Side-chain changes in a minibinder against steroid Delta-isomerase

The target is a steroid Delta-isomerase from Gammaproteobacteria, an enzyme that shifts a double bond within steroids. The site combines an exposed helix, hydrophobic strand residues and the surrounding loops, and a 68-residue minibinder meets it with its second and third helices.

Target sequence: MSKNPKLAAVEQYIKALTTHDMVAIANLYADDATIEDPVGSDIINGKDAIIRFYEVAFSSGISARLDGAVRICANHAVFPFIVELNPGNGEMRIEVIDQFTFNDDHKVVSMKAFWGEQNITTP

Starting binder sequence: SLEEELREFIREAKEAGLLPYYEWGKFILIALRKAKKSGAPEETIEGLRSLLRRQKREFRRELRRLRQ

A model of the two together, with the target as the first chain:
Amino acid sequence: MSKNPKLAAVEQYIKALTTHDMVAIANLYADDATIEDPVGSDIINGKDAIIRFYEVAFSSGISARLDGAVRICANHAVFPFIVELNPGNGEMRIEVIDQFTFNDDHKVVSMKAFWGEQNITTP
Amino acid sequence: SLEEELREFIREAKEAGLLPYYEWGKFILIALRKAKKSGAPEETIEGLRSLLRRQKREFRRELRRLRQ
């Protein structure tokens, strides 16, 4: 029995955030996708700008791991995960919840990330 | 100060319309303020300074590409 494609996409995404796999990121998103990260910030539109967004993040040395079950409903996946950034000798952590919205080709058309200052832990 | 440098970077990135750098800068500013408030080790602050230097180099390279 094959895995739910939305679940597989989330797992591939979390792995890509740790391995800095830009090919996986590019393949995940639709050409006209949007990112809002965190929710309330300016919208990043289109795959070229999305790729640049992740390039900037990856150059900072982030990693990620799931922090609970992936919730899948209709064309959405909502999942809690931890982003780690290691400036110097200690880890900063950010507790994030992402919402992916998928199109019929199983590409992400919208990503919204929920986090704020209270979700940041410093060494 | 590092916070002043970061605010300047954020402003410059917004004015240039380079949203990924603008959003990165805002995130790092929040992280820096949290690190100082919590008494994070000096190595953490120096690490953030190194990240900013690297991002400024990448940002300047991108600006040059757009102006050509």

All structures and binding effects here are computed, not measured. Each variant is built on the best design so far, called the incumbent, and compared with it.

The first variant puts tryptophan in place of Phe27 and aspartate in place of Arg65. Owing to this pair, the modelled complex weakens. Position 27, in the second helix, stays against the target's Ile94 and Trp115 but trades Leu85 for Asp37. Position 65, in the third helix, no longer holds a positive charge near target Arg52. That relief ought to help, but the two effects cannot be separated here, and neither mutation is kept.

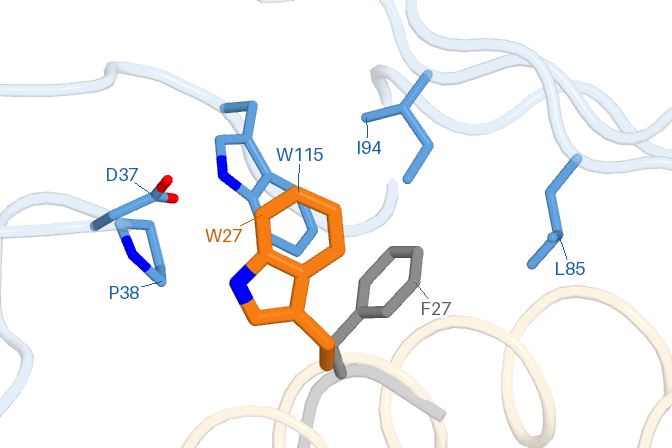
Tryptophan (orange, new) in place of Phe27 (gray, old), with target residues including Asp37, Leu85, Ile94 and Trp115 in blue. In every panel, a dashed line is a polar contact in that particular model; the discussion ignores those that don't recur across predictions.

Let's talk about asparagine in place of Ser38. It leaves predicted binding about the same. Either side chain hydrogen-bonds from the end of the second helix to target Thr122, so one small polar group seems to substitute for another. Serine stays.

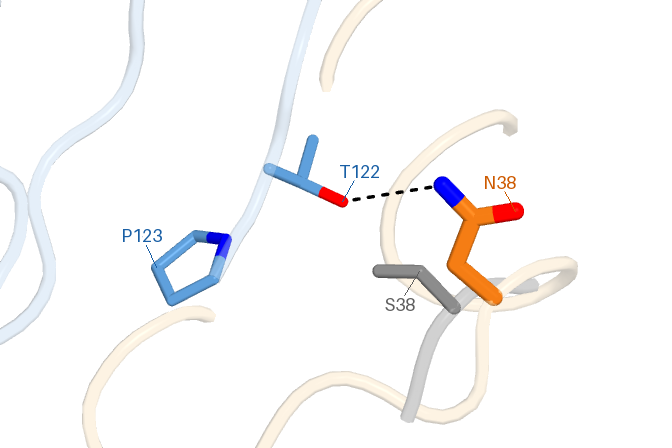
Asparagine in place of Ser38, with target Thr122 and Pro123.

The predicted effect on affinity of tryptophan in place of Phe27, this time alone, is detrimental. Both rings rest against the target's Leu85, Ile94 and Trp115, so the contacts do not explain the loss. The larger indole may fit this hydrophobic patch less comfortably, and phenylalanine is retained.

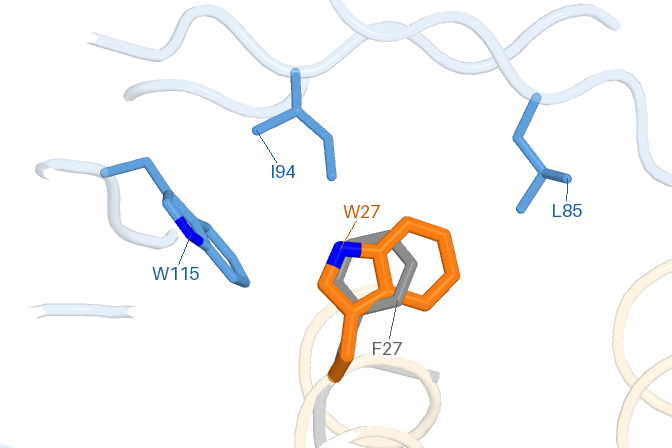
Tryptophan in place of Phe27, with target Leu85, Ile94 and Trp115.

If aspartate is put in place of Pro20, the binder is expected to bind worse. This residue, early in the second helix, still touches the target's Arg52 and Phe53 and now reaches Val56, but forms no salt bridge with the arginine. A carboxylate probably pays a price for shedding water beside nonpolar groups. Proline stays.

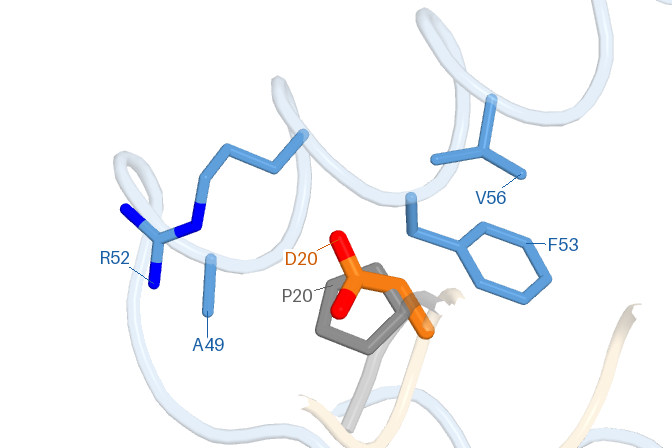
Aspartate in place of Pro20, with target Ala49, Arg52, Phe53 and Val56.

The variant with arginine in place of Leu19 and isoleucine in place of Tyr21 is predicted to bind less tightly than the incumbent. In the second helix, Arg19 gives up leucine's contact with target Ile44 for a salt bridge to Asp42 and a hydrogen bond to the Ile43 backbone. Ile21 touches target Val56, as tyrosine does. Farther away, contacts with the target's Thr122 and Pro123 disappear. Either mutation could be responsible, and both are dropped.

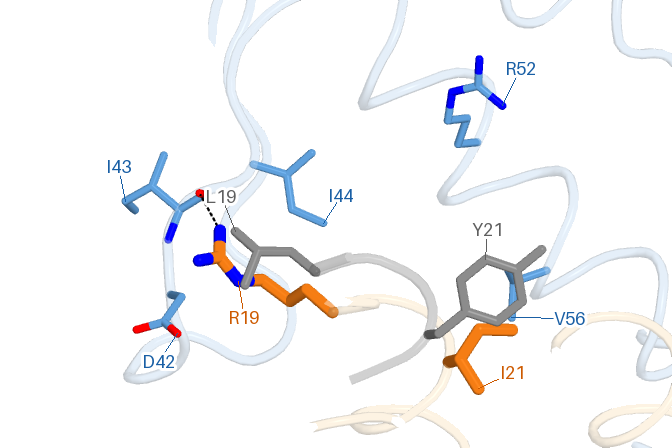
Arginine in place of Leu19 and isoleucine in place of Tyr21, with target Asp42, Ile43, Ile44, Arg52 and Val56.

With tyrosine in place of Leu19, the modelled complex holds about as well as before. Leucine lies against the target's Asp42 and Ile44, whereas tyrosine only grazes Asp42. New contacts elsewhere, from binder Pro20 to target Val56 and from binder Ala35 to target Thr122, may compensate. The starting design remains the incumbent.

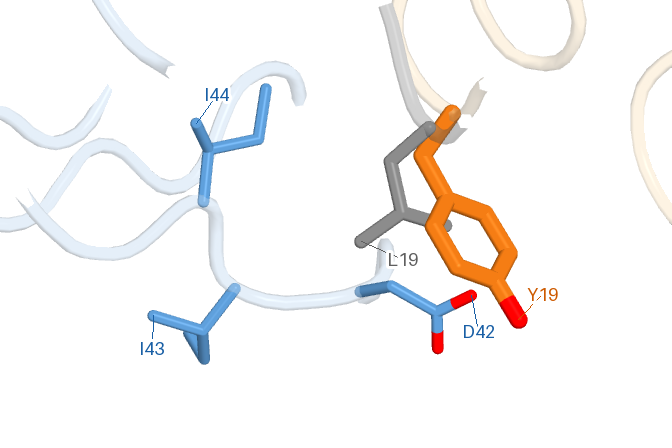
Tyrosine in place of Leu19, with target Asp42, Ile43 and Ile44.

Consider leucine in place of Glu58. It greatly helps predicted binding. The glutamate, in the third helix, has no lasting contact with the target, while leucine settles against Glu55 and Val56 of the target helix. The likely benefit is that it covers nonpolar surface while removing a negative charge near an acidic residue. Binder Glu23 and Trp24 also gain hydrogen bonds to the target backbone, although binder Glu62 loses its salt bridge with target Arg52. This variant becomes the incumbent.

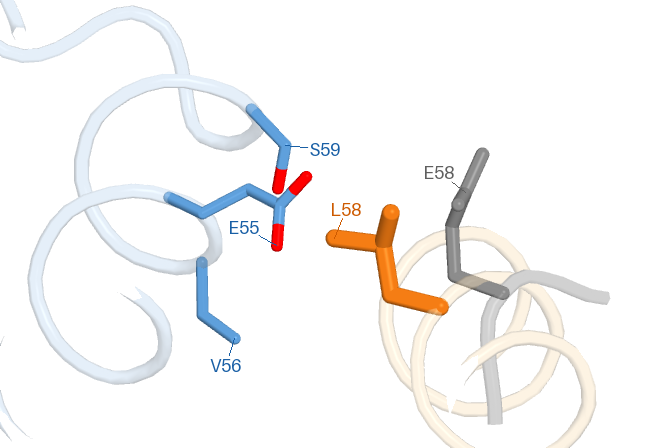
Leucine in place of Glu58, with target Glu55, Val56 and Ser59.

For glutamine in place of Leu19, the computed effect on affinity is strongly detrimental. The incumbent's leucine touches target Asp42. Glutamine keeps that contact, reaches Ile44 and hydrogen-bonds to the backbone of Asp42 and Ile43, so the contacts alone would suggest a gain. Perhaps those bonds fail to repay the cost of taking a polar group out of water, which would also fit the arginine variant. Leucine stays.

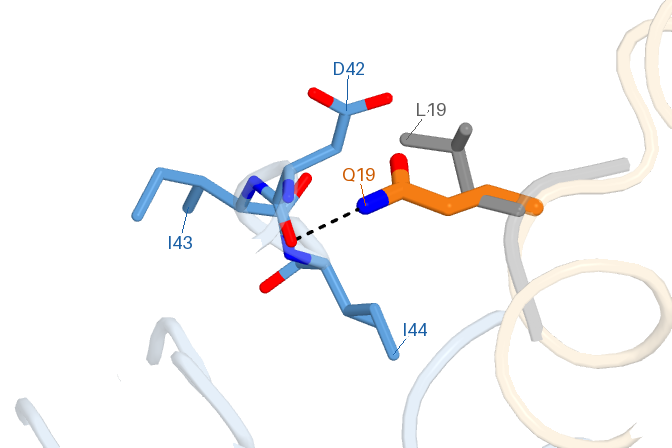
Glutamine in place of Leu19, with target Asp42, Ile43 and Ile44.

If isoleucine goes in place of Trp24, predicted binding gets worse. From the second helix, tryptophan spreads over the target's Phe53, Val56 and Ala57 and hydrogen-bonds to the Phe53 backbone. Isoleucine retains only the Val56 contact. It has neither the broad ring nor the indole NH, which plausibly accounts for the loss, and it is not kept.

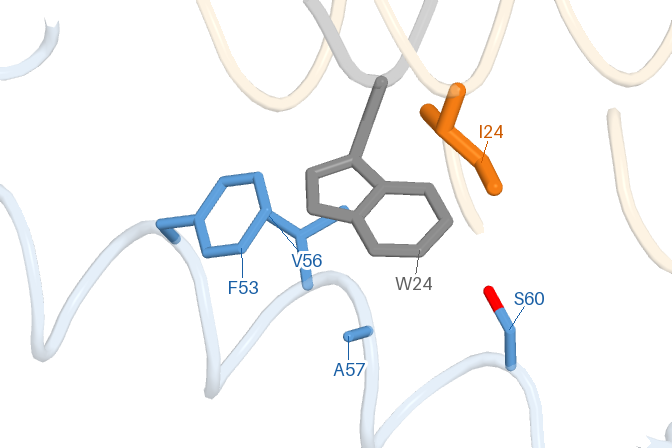
Isoleucine in place of Trp24, with target Phe53, Val56, Ala57 and Ser60.

The variant carrying arginine in place of Leu51 is expected to bind far less tightly than the incumbent. Leucine, in the third helix, sits against target Ser60. Arginine instead hydrogen-bonds to the target backbone at Ser60 and Asn86 and leans on Leu85, while binder Glu23 and Trp24 lose their bonds to the target backbone. Partly burying a charge may be costly and may unsettle the neighboring helix. The mutation is set aside.

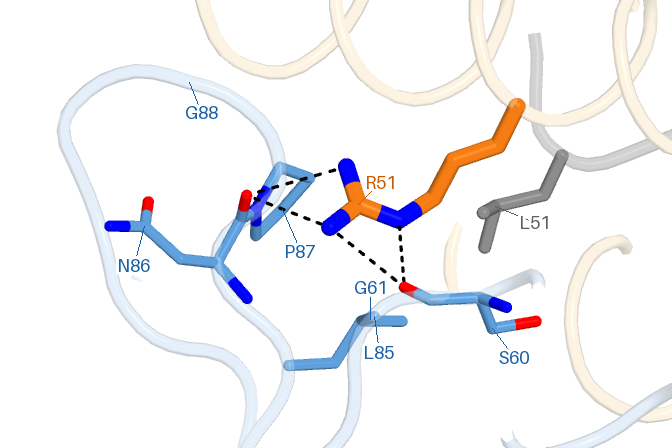
Arginine in place of Leu51, with target residues including Ser60, Leu85, Asn86 and Pro87.

Owing to phenylalanine in place of Leu51, the modelled complex strengthens. The ring keeps the contact with target Ser60 and extends to Val56 and Pro87, apparently filling the space between the target's helix and loop more fully. Binder Arg54 also gains contacts with target Ser59 and the Pro87 backbone, though binder Lys37 loses a salt bridge to target Glu117. Phe51 joins Leu58 in the incumbent.

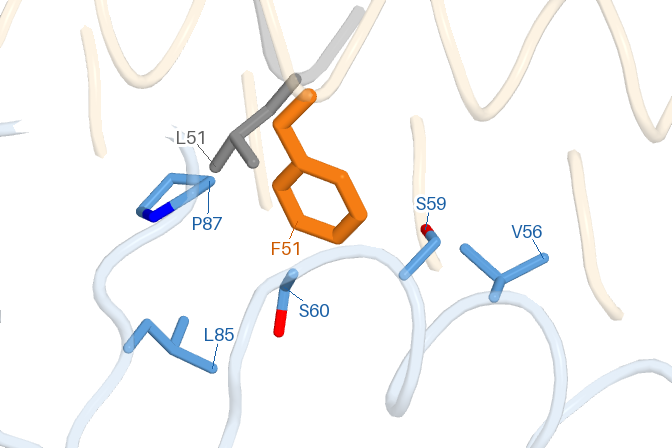
Phenylalanine in place of Leu51, with target Val56, Ser59, Ser60, Leu85 and Pro87.

Let's turn to asparagine in place of Phe51. It badly hurts predicted binding. Asparagine hydrogen-bonds to target Ser60 but no longer reaches Val56 or Pro87. Together with the arginine result, this suggests that the position needs nonpolar bulk and that a hydrogen bond is a poor substitute. Phenylalanine stays.

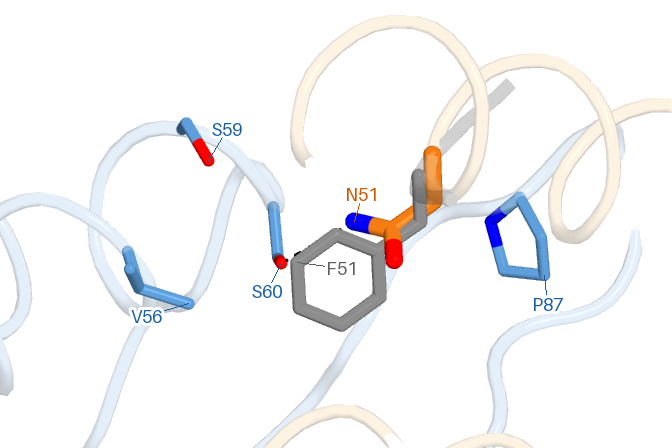
Asparagine in place of Phe51, with target Val56, Ser59, Ser60 and Pro87.

From serine in place of Glu43, no appreciable effect on affinity is expected. Both residues touch target Asn89 from the start of the third helix, so that loop contact seems to need neither length nor charge. Elsewhere, binder Arg54 loses its bond to target Pro87 and binder Arg61 its salt bridge to target Glu55, at no evident cost. The incumbent stands.

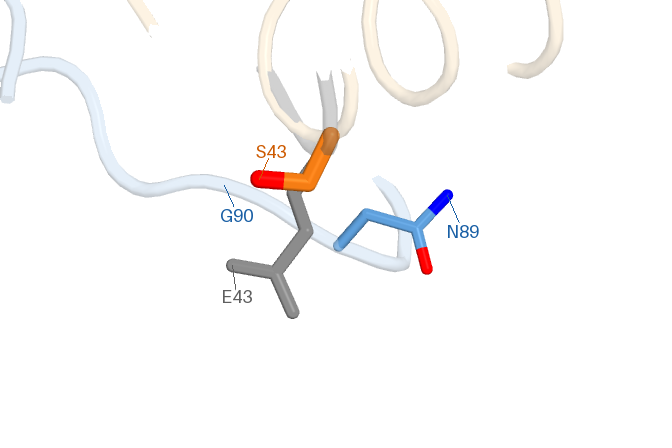
Serine in place of Glu43, with target Asn89 and Gly90.

If aspartate is put in place of Ser38 and alanine in place of Gln55, the binder is predicted to bind better. Asp38 preserves the hydrogen bond to target Thr122. In the third helix, Ala55 only brushes target Val56, against which glutamine rests. Binder Thr44 gains contacts with the target's Met92 and Pro123, while binder Phe51 and Arg54 let go of target Pro87. The smaller side chain might let the helices settle differently, but the contacts give no clear explanation, and neither mutation can be credited alone. Both are carried forward.

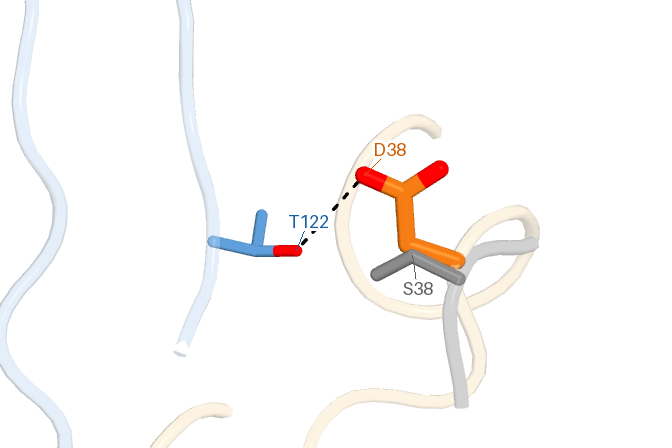
Aspartate in place of Ser38, with target Thr122.

Built on this new incumbent, the variant with serine in place of Glu43 is expected to bind about equally well. The contact with target Asn89 again survives, and binder Thr44 loses its contacts with target Met92 and Pro123, which suggests that these are not the main source of the preceding gain. Glutamate is retained.

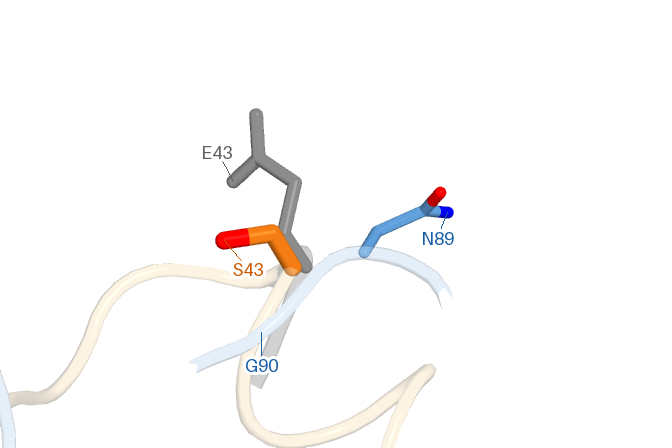
Serine in place of Glu43, beside target Asn89 and Gly90.

With serine in place of Pro20, the modelled complex stays about as stable as before. Serine keeps the contacts with target Arg52 and Phe53, and hydrogen-bonds to the backbone of Ala49, a residue that proline simply touches. The proline ring thus seems dispensable, and the aspartate penalty more likely reflects charge or shape. The incumbent is unchanged.

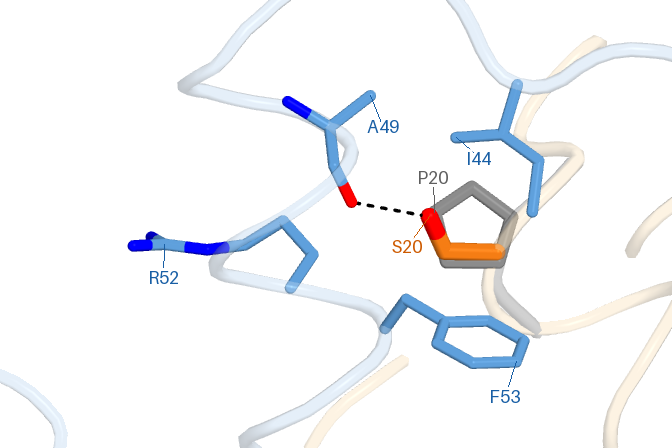
Serine in place of Pro20, with target Ile44, Ala49, Arg52 and Phe53.

The best design overall has aspartate in place of Ser38, phenylalanine in place of Leu51, alanine in place of Gln55 and leucine in place of Glu58. It is predicted to bind far better than the start, and its interface is modelled with confidence.

Final binder sequence: SLEEELREFIREAKEAGLLPYYEWGKFILIALRKAKKDGAPEETIEGLRSFLRRAKRLFRRELRRLRQ

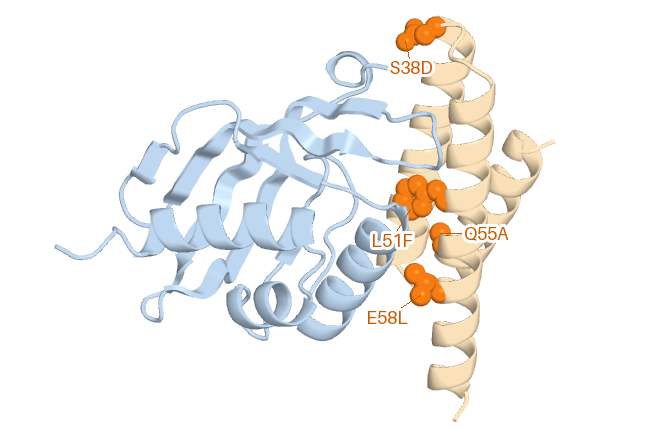
The whole final complex, with the target in pale blue, the binder in pale orange and the side chains that differ from the start as orange spheres.

Above all, the predictions favor nonpolar coverage of the target helix around Val56, supplied by the binder's Leu58, Phe51 and Trp24. They also favor phenylalanine over tryptophan at binder position 27, facing the target's Leu85, Ile94 and Trp115. Elsewhere on the binder, position 19 suits leucine or tyrosine, position 20 a small uncharged residue, and position 38 a short polar side chain that can hydrogen-bond to target Thr122. Asp38 and Ala55 are supported only as a pair, and position 43 accepts glutamate or serine.

The changes to avoid are a polar or charged residue at 51, a flexible polar one at 19, an acid at 20 or 58, and loss of the large ring at 24. At this site, a new hydrogen bond in the model is a poor reason to give up a well-fitted hydrophobic side chain.